Designing a minibinder for a Haloarculaceae thioredoxin domain-containing protein

How can a small helical protein cover exposed nonpolar side chains while accommodating the charges beside them? That is the problem posed by this largely helical site on a thioredoxin domain-containing protein from Haloarculaceae.

Target sequence: MDTKTEHSVQTVETRDELDDVLATADRVLVMVRTTGCTICKSMEPILDIAAKATDATVVVFNPKHDLDAVEAFDVRSVPTFLLFADGDLIHRRADGFVPAEELIEFTESGSESDV

Starting binder, 65 residues: GLSAEEAMEEFLKEMEEMAEENGVSREKLEEFKAKWMEAIESPEELKEHLEIYKKSMESSIKYLR

Backbone model:
Amino acid sequence: MDTKTEHSVQTVETRDELDDVLATADRVLVMVRTTGCTICKSMEPILDIAAKATDATVVVFNPKHDLDAVEAFDVRSVPTFLLFADGDLIHRRADGFVPAEELIEFTESGSESDV
Amino acid sequence: GLSAEEAMEEFLKEMEEMAEENGVSREKLEEFKAKWMEAIESPEELKEHLEIYKKSMESSIKYLR
């Protein structure tokens, strides 16, 4: 049986869990969501695509009632996408639905601006 | 008008048509469909937001390998 490491979307429920991922992975795409967010649900298959198509670790974070996390990342709407490189937040967008091509480009963006 | 069941059928039919047009294997298509069935909470939710779900599906299907 050929078992390989699968690229899959991780779910974290606390800021500490998020920080652990940020400390161990070179590039992390975070989708911040709330419960019952329909646009966030539509993004789930797209997040899976991004996890397979890029080298980024992909994380879904629902802060629930953690107001410190909401404030720390200035989350005003969901979904909010955060891109971390080497533990540093380098890009964010909160434009609602994001097509797969744009999410992949966002996830692969680095020190260069492409748009 | 279009029922929730008809919206689901339309969504899946378009997915199959685009998979064929993009050379997506049957195995990859079935995996893709399964992920969508998990993401869509109900046919009624799909109908209510059909445009968003279709754009998500259309934008992602070409990345199946």

All structures and binding outcomes here are computed predictions, not laboratory measurements. Each round alters the incumbent, the best binder so far.

1. Lys35, in binder helix 2, forms a salt bridge with target Asp48. Would p.Lys35Arg make a stronger or a weaker candidate? Stronger, by prediction, and it becomes the incumbent. Arginine pairs with both Glu44 and Asp48 of the target and touches Pro45, so its broader reach probably helps.

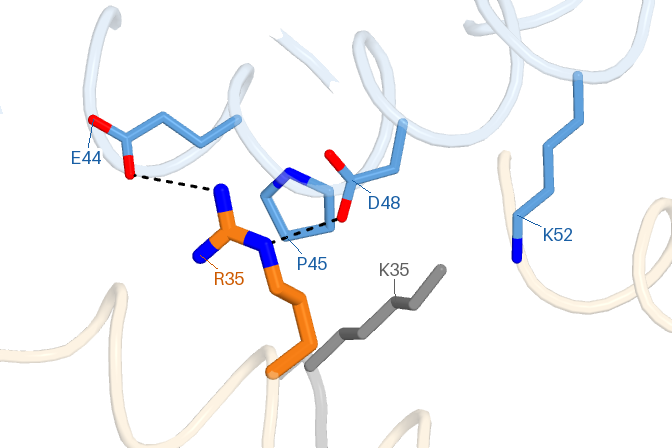
Binder p.Lys35Arg (old side chain gray, new orange) with target Glu44, Pro45, Asp48 and Lys52 (blue). Each close-up shows one of several predicted models, with close polar atoms joined by dashes; the text goes by what most predictions agree on, which may be fewer bonds.

2. Binder Arg35 bridges those two acids, while Glu45 in helix 3 pairs with target Lys41 and hydrogen-bonds to Thr38. What does p.Arg35Lys + p.Glu45Lys do to binding? It is predicted to impair it. All three salt bridges disappear. Undoing round 1 could explain the decline, leaving the charge reversal's share uncertain.

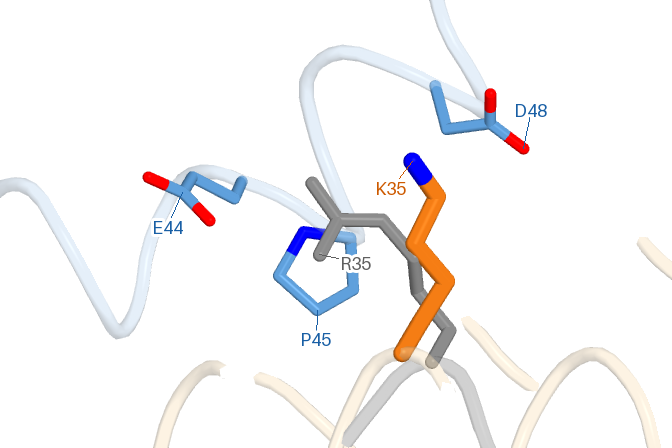
Binder p.Arg35Lys with target Glu44, Pro45 and Asp48.

3. Binder Arg35 contacts target Glu44, Pro45 and Asp48; Lys55 in helix 3 lies against target Phe97. Is p.Arg35Phe + p.Lys55Leu worth pursuing? Not for predicted binding, which is about unchanged, so the incumbent stays. Phenylalanine meets target Met1, Glu44 and Pro45, and leucine retains Phe97. Nonpolar contact may offset the lost salt bridges.

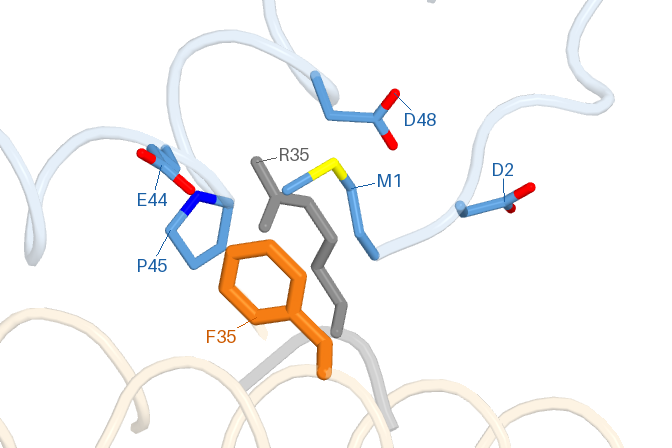
Binder p.Arg35Phe with target Met1, Asp2, Glu44, Pro45 and Asp48.

4. In binder helix 3, His49 and Tyr53 touch target Thr38, the tyrosine also reaching Ser42. What affinity change is expected from p.His49Tyr + p.Tyr53Arg? A large decrease. The variant cannot be placed reliably, so contacts offer no explanation.

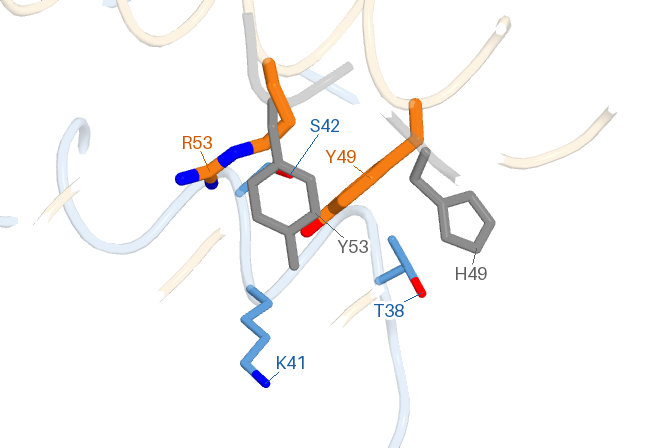
Binder p.His49Tyr + p.Tyr53Arg with target Thr38, Lys41 and Ser42.

5. Further along, binder Ser59 touches target Pro99 and hydrogen-bonds to the Ala100 backbone; binder Tyr63 covers target Ile49, Ala100, Glu101 and Ile104. Would p.Ser59Trp + p.Tyr63Arg bind more strongly or more weakly? Far more weakly, the prediction suggests, with no dependable binding geometry. Bulk replacing a hydrogen-bonding serine, or charge facing a mostly nonpolar patch, could be responsible.

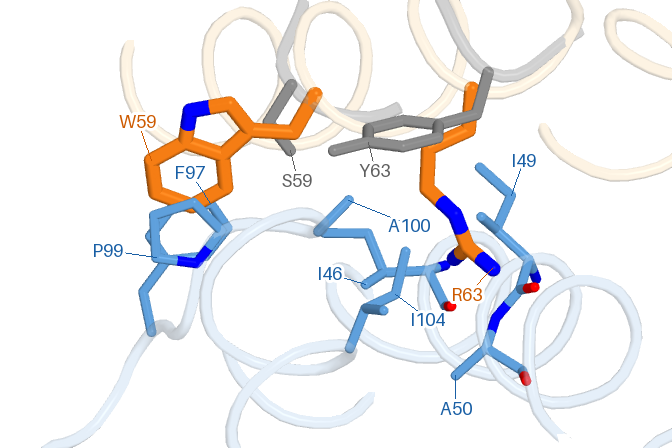
Binder p.Ser59Trp + p.Tyr63Arg, overlaid on the incumbent's pose, with target Ile49, Pro99, Ala100 and Ile104.

6. Binder Ala39 in helix 2 touches target Pro45, and Ser60 in helix 3 touches target Ile49. How does p.Ala39Ile + p.Ser60Ala affect binding? It greatly improves predicted binding, and both changes join the incumbent. Isoleucine spans target Lys41, Glu44 and Pro45, while alanine settles against Pro45. Better nonpolar enclosure of the proline is plausible, though neither change is tested alone.

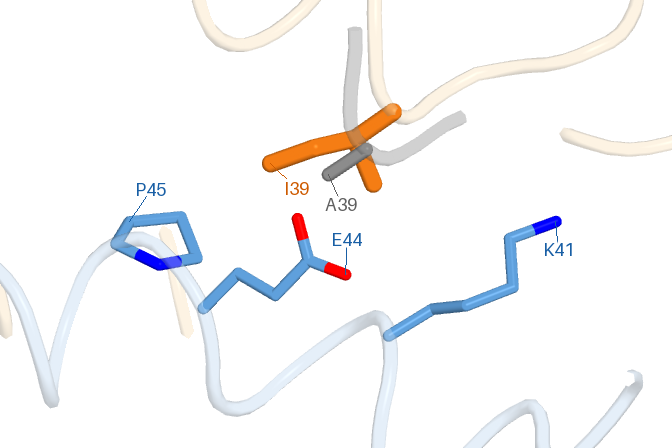
Binder p.Ala39Ile with target Lys41, Glu44 and Pro45.

7. Binder Glu17 in helix 1 has no lasting target contact, and Phe32 in helix 2 only grazes target Pro45. Is p.Glu17Arg + p.Phe32Leu worth pursuing? No, it is predicted to bind far worse. Neither new residue engages the target, and binder Ala60 loses its contact with Pro45. The contacts explain little; the binder's own fold may be disturbed.

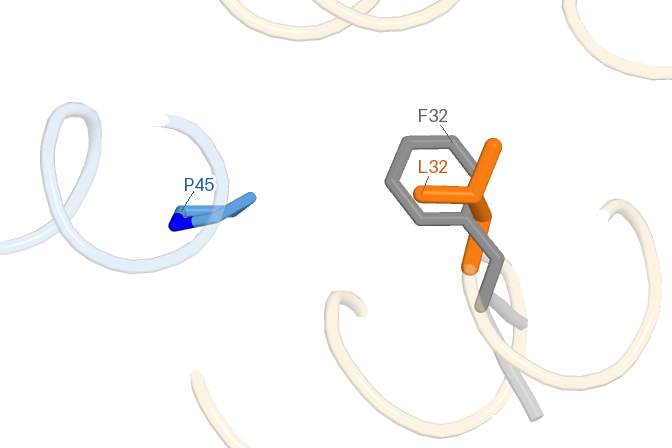
Binder p.Phe32Leu with target Pro45.

8. Binder Phe32 skims target Pro45, and binder Ser59 bonds to the target's Ala100 backbone. What is the expected affinity change for p.Phe32Met + p.Ser59Trp? A steep decrease. No trustworthy arrangement emerges. Both positions figure in earlier setbacks, so either could contribute.

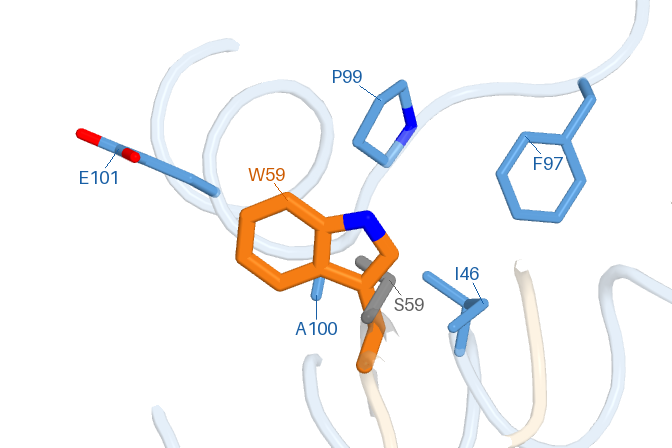
Binder p.Ser59Trp with target Phe97, Pro99 and Ala100.

9. Binder Ser59 holds that backbone bond, and its neighbor Ala60 rests on target Pro45. Would p.Ser59Phe + p.Ala60Met be a stronger or a weaker candidate? Much weaker, as modelled. Its placement is uncertain, but two larger side chains may keep helix 3 from approaching closely.

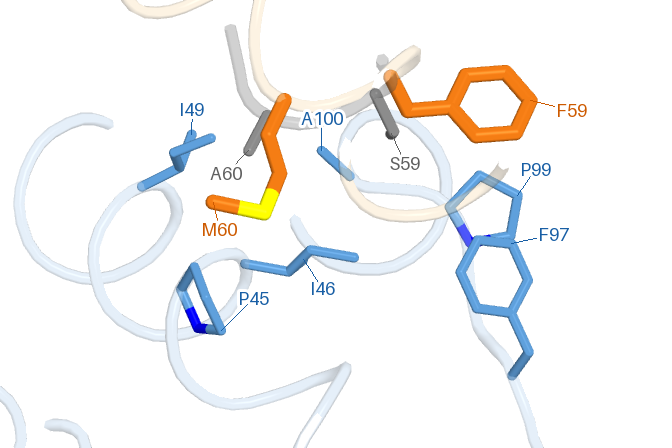
Binder p.Ser59Phe + p.Ala60Met with target Pro45, Ile49, Phe97 and Ala100.

10. In binder helix 3, Ile52 and Lys55 both lean on target Phe97. What does p.Ile52Leu + p.Lys55Val do to binding? Essentially nothing, by prediction, and the incumbent stays. Both retain that contact, and leucine adds target Thr38, Ile39 and Ser42. Touching more residues need not mean fitting better.

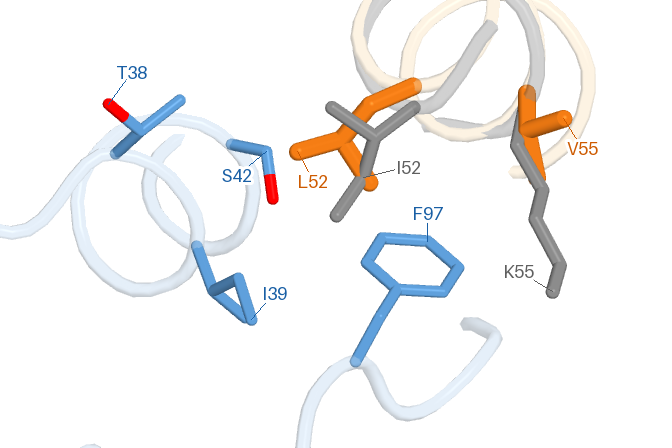
Binder p.Ile52Leu + p.Lys55Val with target Thr38, Ile39, Ser42 and Phe97.

11. Binder Ile52 meets target Phe97, and binder Ser59 bonds to target Ala100. Is p.Ile52Leu + p.Ser59Tyr worth pursuing? No, predicted binding is worse. Leucine repeats its round 10 contacts, while tyrosine trades the backbone bond for contact with target Phe97 and Pro99. That trade is the likelier cause, although it is not isolated.

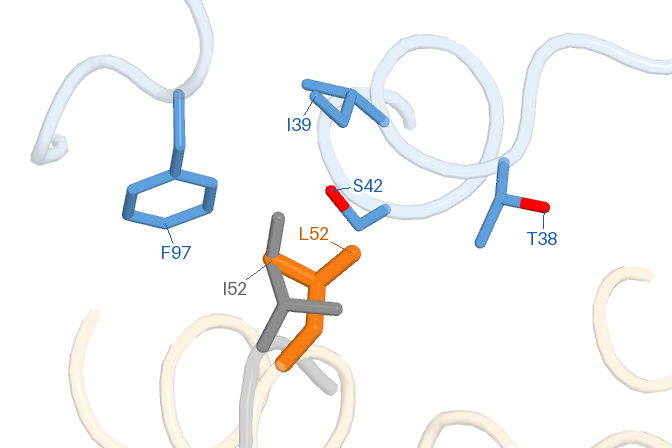
Binder p.Ile52Leu with target Thr38, Ile39, Ser42 and Phe97.

12. Trp36 in binder helix 2 sits against target Pro45. What affinity change is expected from p.Trp36Phe? None to speak of, so tryptophan stays. Phenylalanine keeps the contact, suggesting that a smaller aromatic side chain suffices.

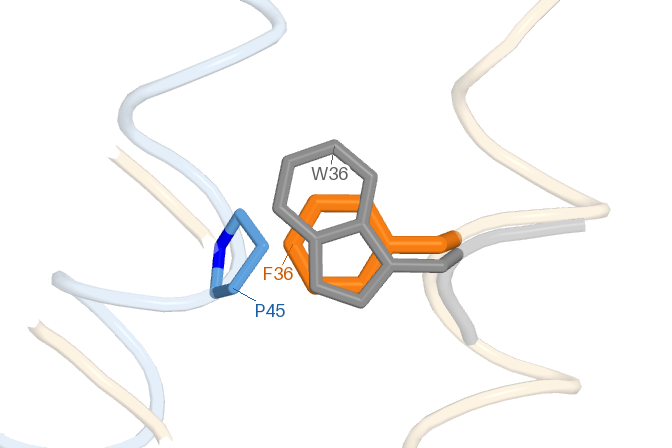
Binder p.Trp36Phe with target Pro45.

13. Binder Ile39 covers target Lys41, Glu44 and Pro45, and binder Lys55 touches target Phe97. Would p.Ile39Asp + p.Lys55Ala strengthen or weaken binding? It is computed to weaken it greatly. Alanine still reaches Phe97. Aspartate gains a salt bridge with target Arg33 but leaves Pro45 and sits near Glu44, so repulsion and lost nonpolar cover probably outweigh the gain.

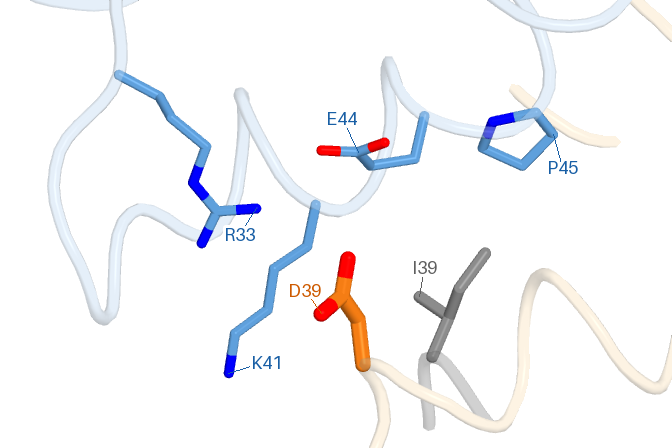
Binder p.Ile39Asp with target Arg33, Lys41, Glu44 and Pro45.

14. Binder Ala60 lies against target Pro45. How does p.Ala60Leu affect binding? It severely impairs predicted binding. Leucine keeps Pro45 and adds target Ile46 and Ile49, but its bulk probably strains the close fit between helices.

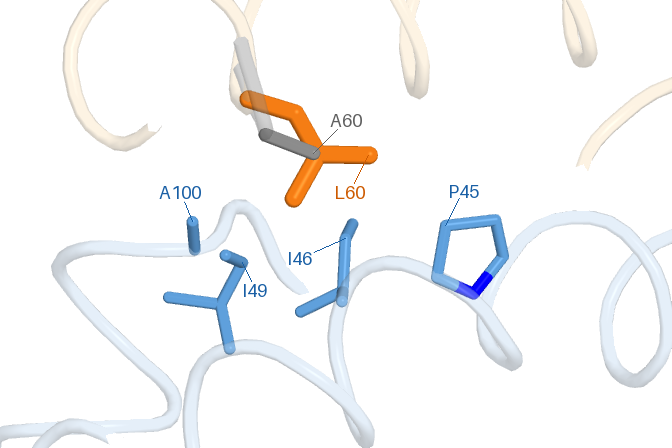
Binder p.Ala60Leu with target Pro45, Ile46, Ile49 and Ala100.

15. Binder His49 touches target Thr38; Ser56, also in helix 3, meets target Phe97 and hydrogen-bonds to the Ser42 backbone. Is p.His49Thr + p.Ser56Gln worth pursuing? No, modelled binding is far worse. Threonine keeps Thr38, but glutamine bonds to the target's Val98 backbone instead, and binder Ile52 and Ala60 lose their contacts. The longer side chain may unseat the helix, though either change could contribute.

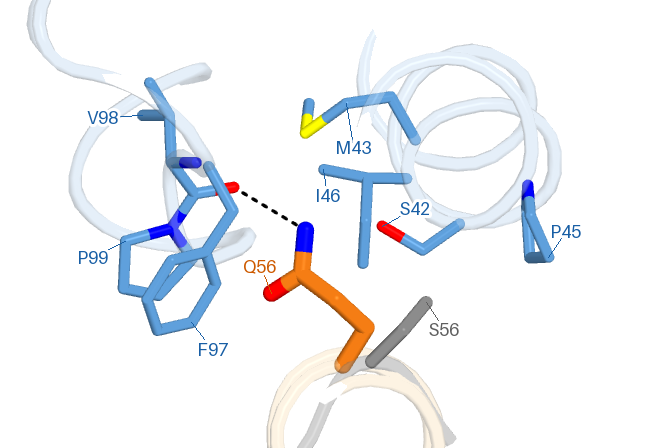
Binder p.Ser56Gln with target Ser42, Ile46, Phe97 and Val98.

16. Glu41, in a binder loop, pairs with target Lys41, and binder His49 contacts target Thr38. What is the expected affinity change for p.Glu41Gln + p.His49Glu? A decrease. The new glutamate maintains the Thr38 contact, but neutral glutamine only brushes the lysine. The missing salt bridge may be the reason.

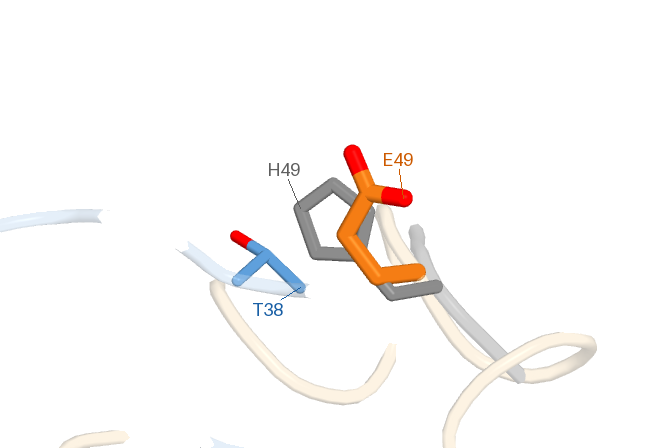
Binder p.His49Glu with target Thr38.

17. Binder Glu45 also pairs with target Lys41, while binder Ala60 meets target Pro45. Would p.Glu45Leu + p.Ala60Leu be a stronger or a weaker candidate? Far weaker, by prediction. The salt bridge goes, and binder Leu60 again presses on target Pro45, Ile46 and Ile49. Since p.Ala60Leu alone causes a large decline, the bridge's value remains unclear.

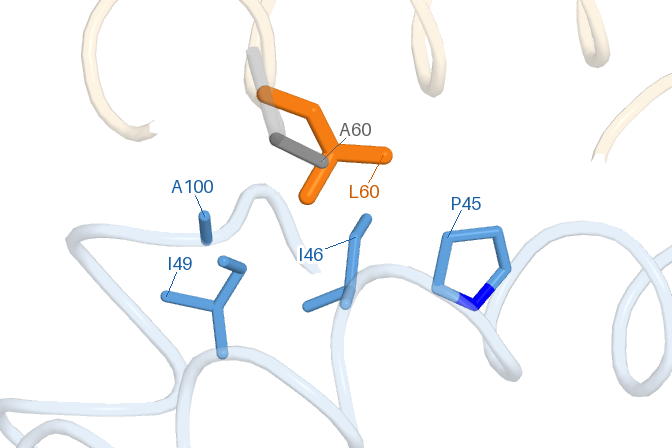
Binder p.Ala60Leu with target Pro45, Ile46, Ile49 and Ala100.

The best design overall carries p.Lys35Arg + p.Ala39Ile + p.Ser60Ala. Its interface is modelled with confidence, and it is predicted to bind far better than the starting design.

Final sequence: GLSAEEAMEEFLKEMEEMAEENGVSREKLEEFKARWMEIIESPEELKEHLEIYKKSMESAIKYLR

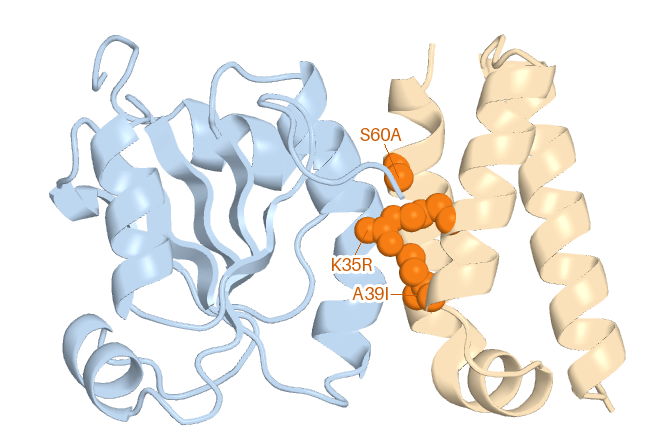
The final complex, target pale blue and binder pale orange, with the changed side chains Arg35, Ile39 and Ala60 as orange spheres.

The predictions favor nonpolar cover around target Pro45: isoleucine at binder position 39, an aromatic ring at 36 and a small alanine at 60. Complementary charges border this patch, with binder Arg35 facing target Glu44 and Asp48, and binder Glu41 and Glu45 facing target Lys41.

Along helix 3, the favored binder keeps small serines at 56 and 59 to hydrogen-bond with the target backbone, His49 and Tyr53 against target Thr38, and Tyr63 over target Ile49, Ala100 and Ile104, although the evidence for these comes from paired changes. Binder positions 52 and 55 appear to tolerate other aliphatic side chains beside target Phe97. The predictions argue most directly against bulk at binder position 60, and more tentatively against larger residues at 56 or 59, an acid at 39, or replacing Phe32.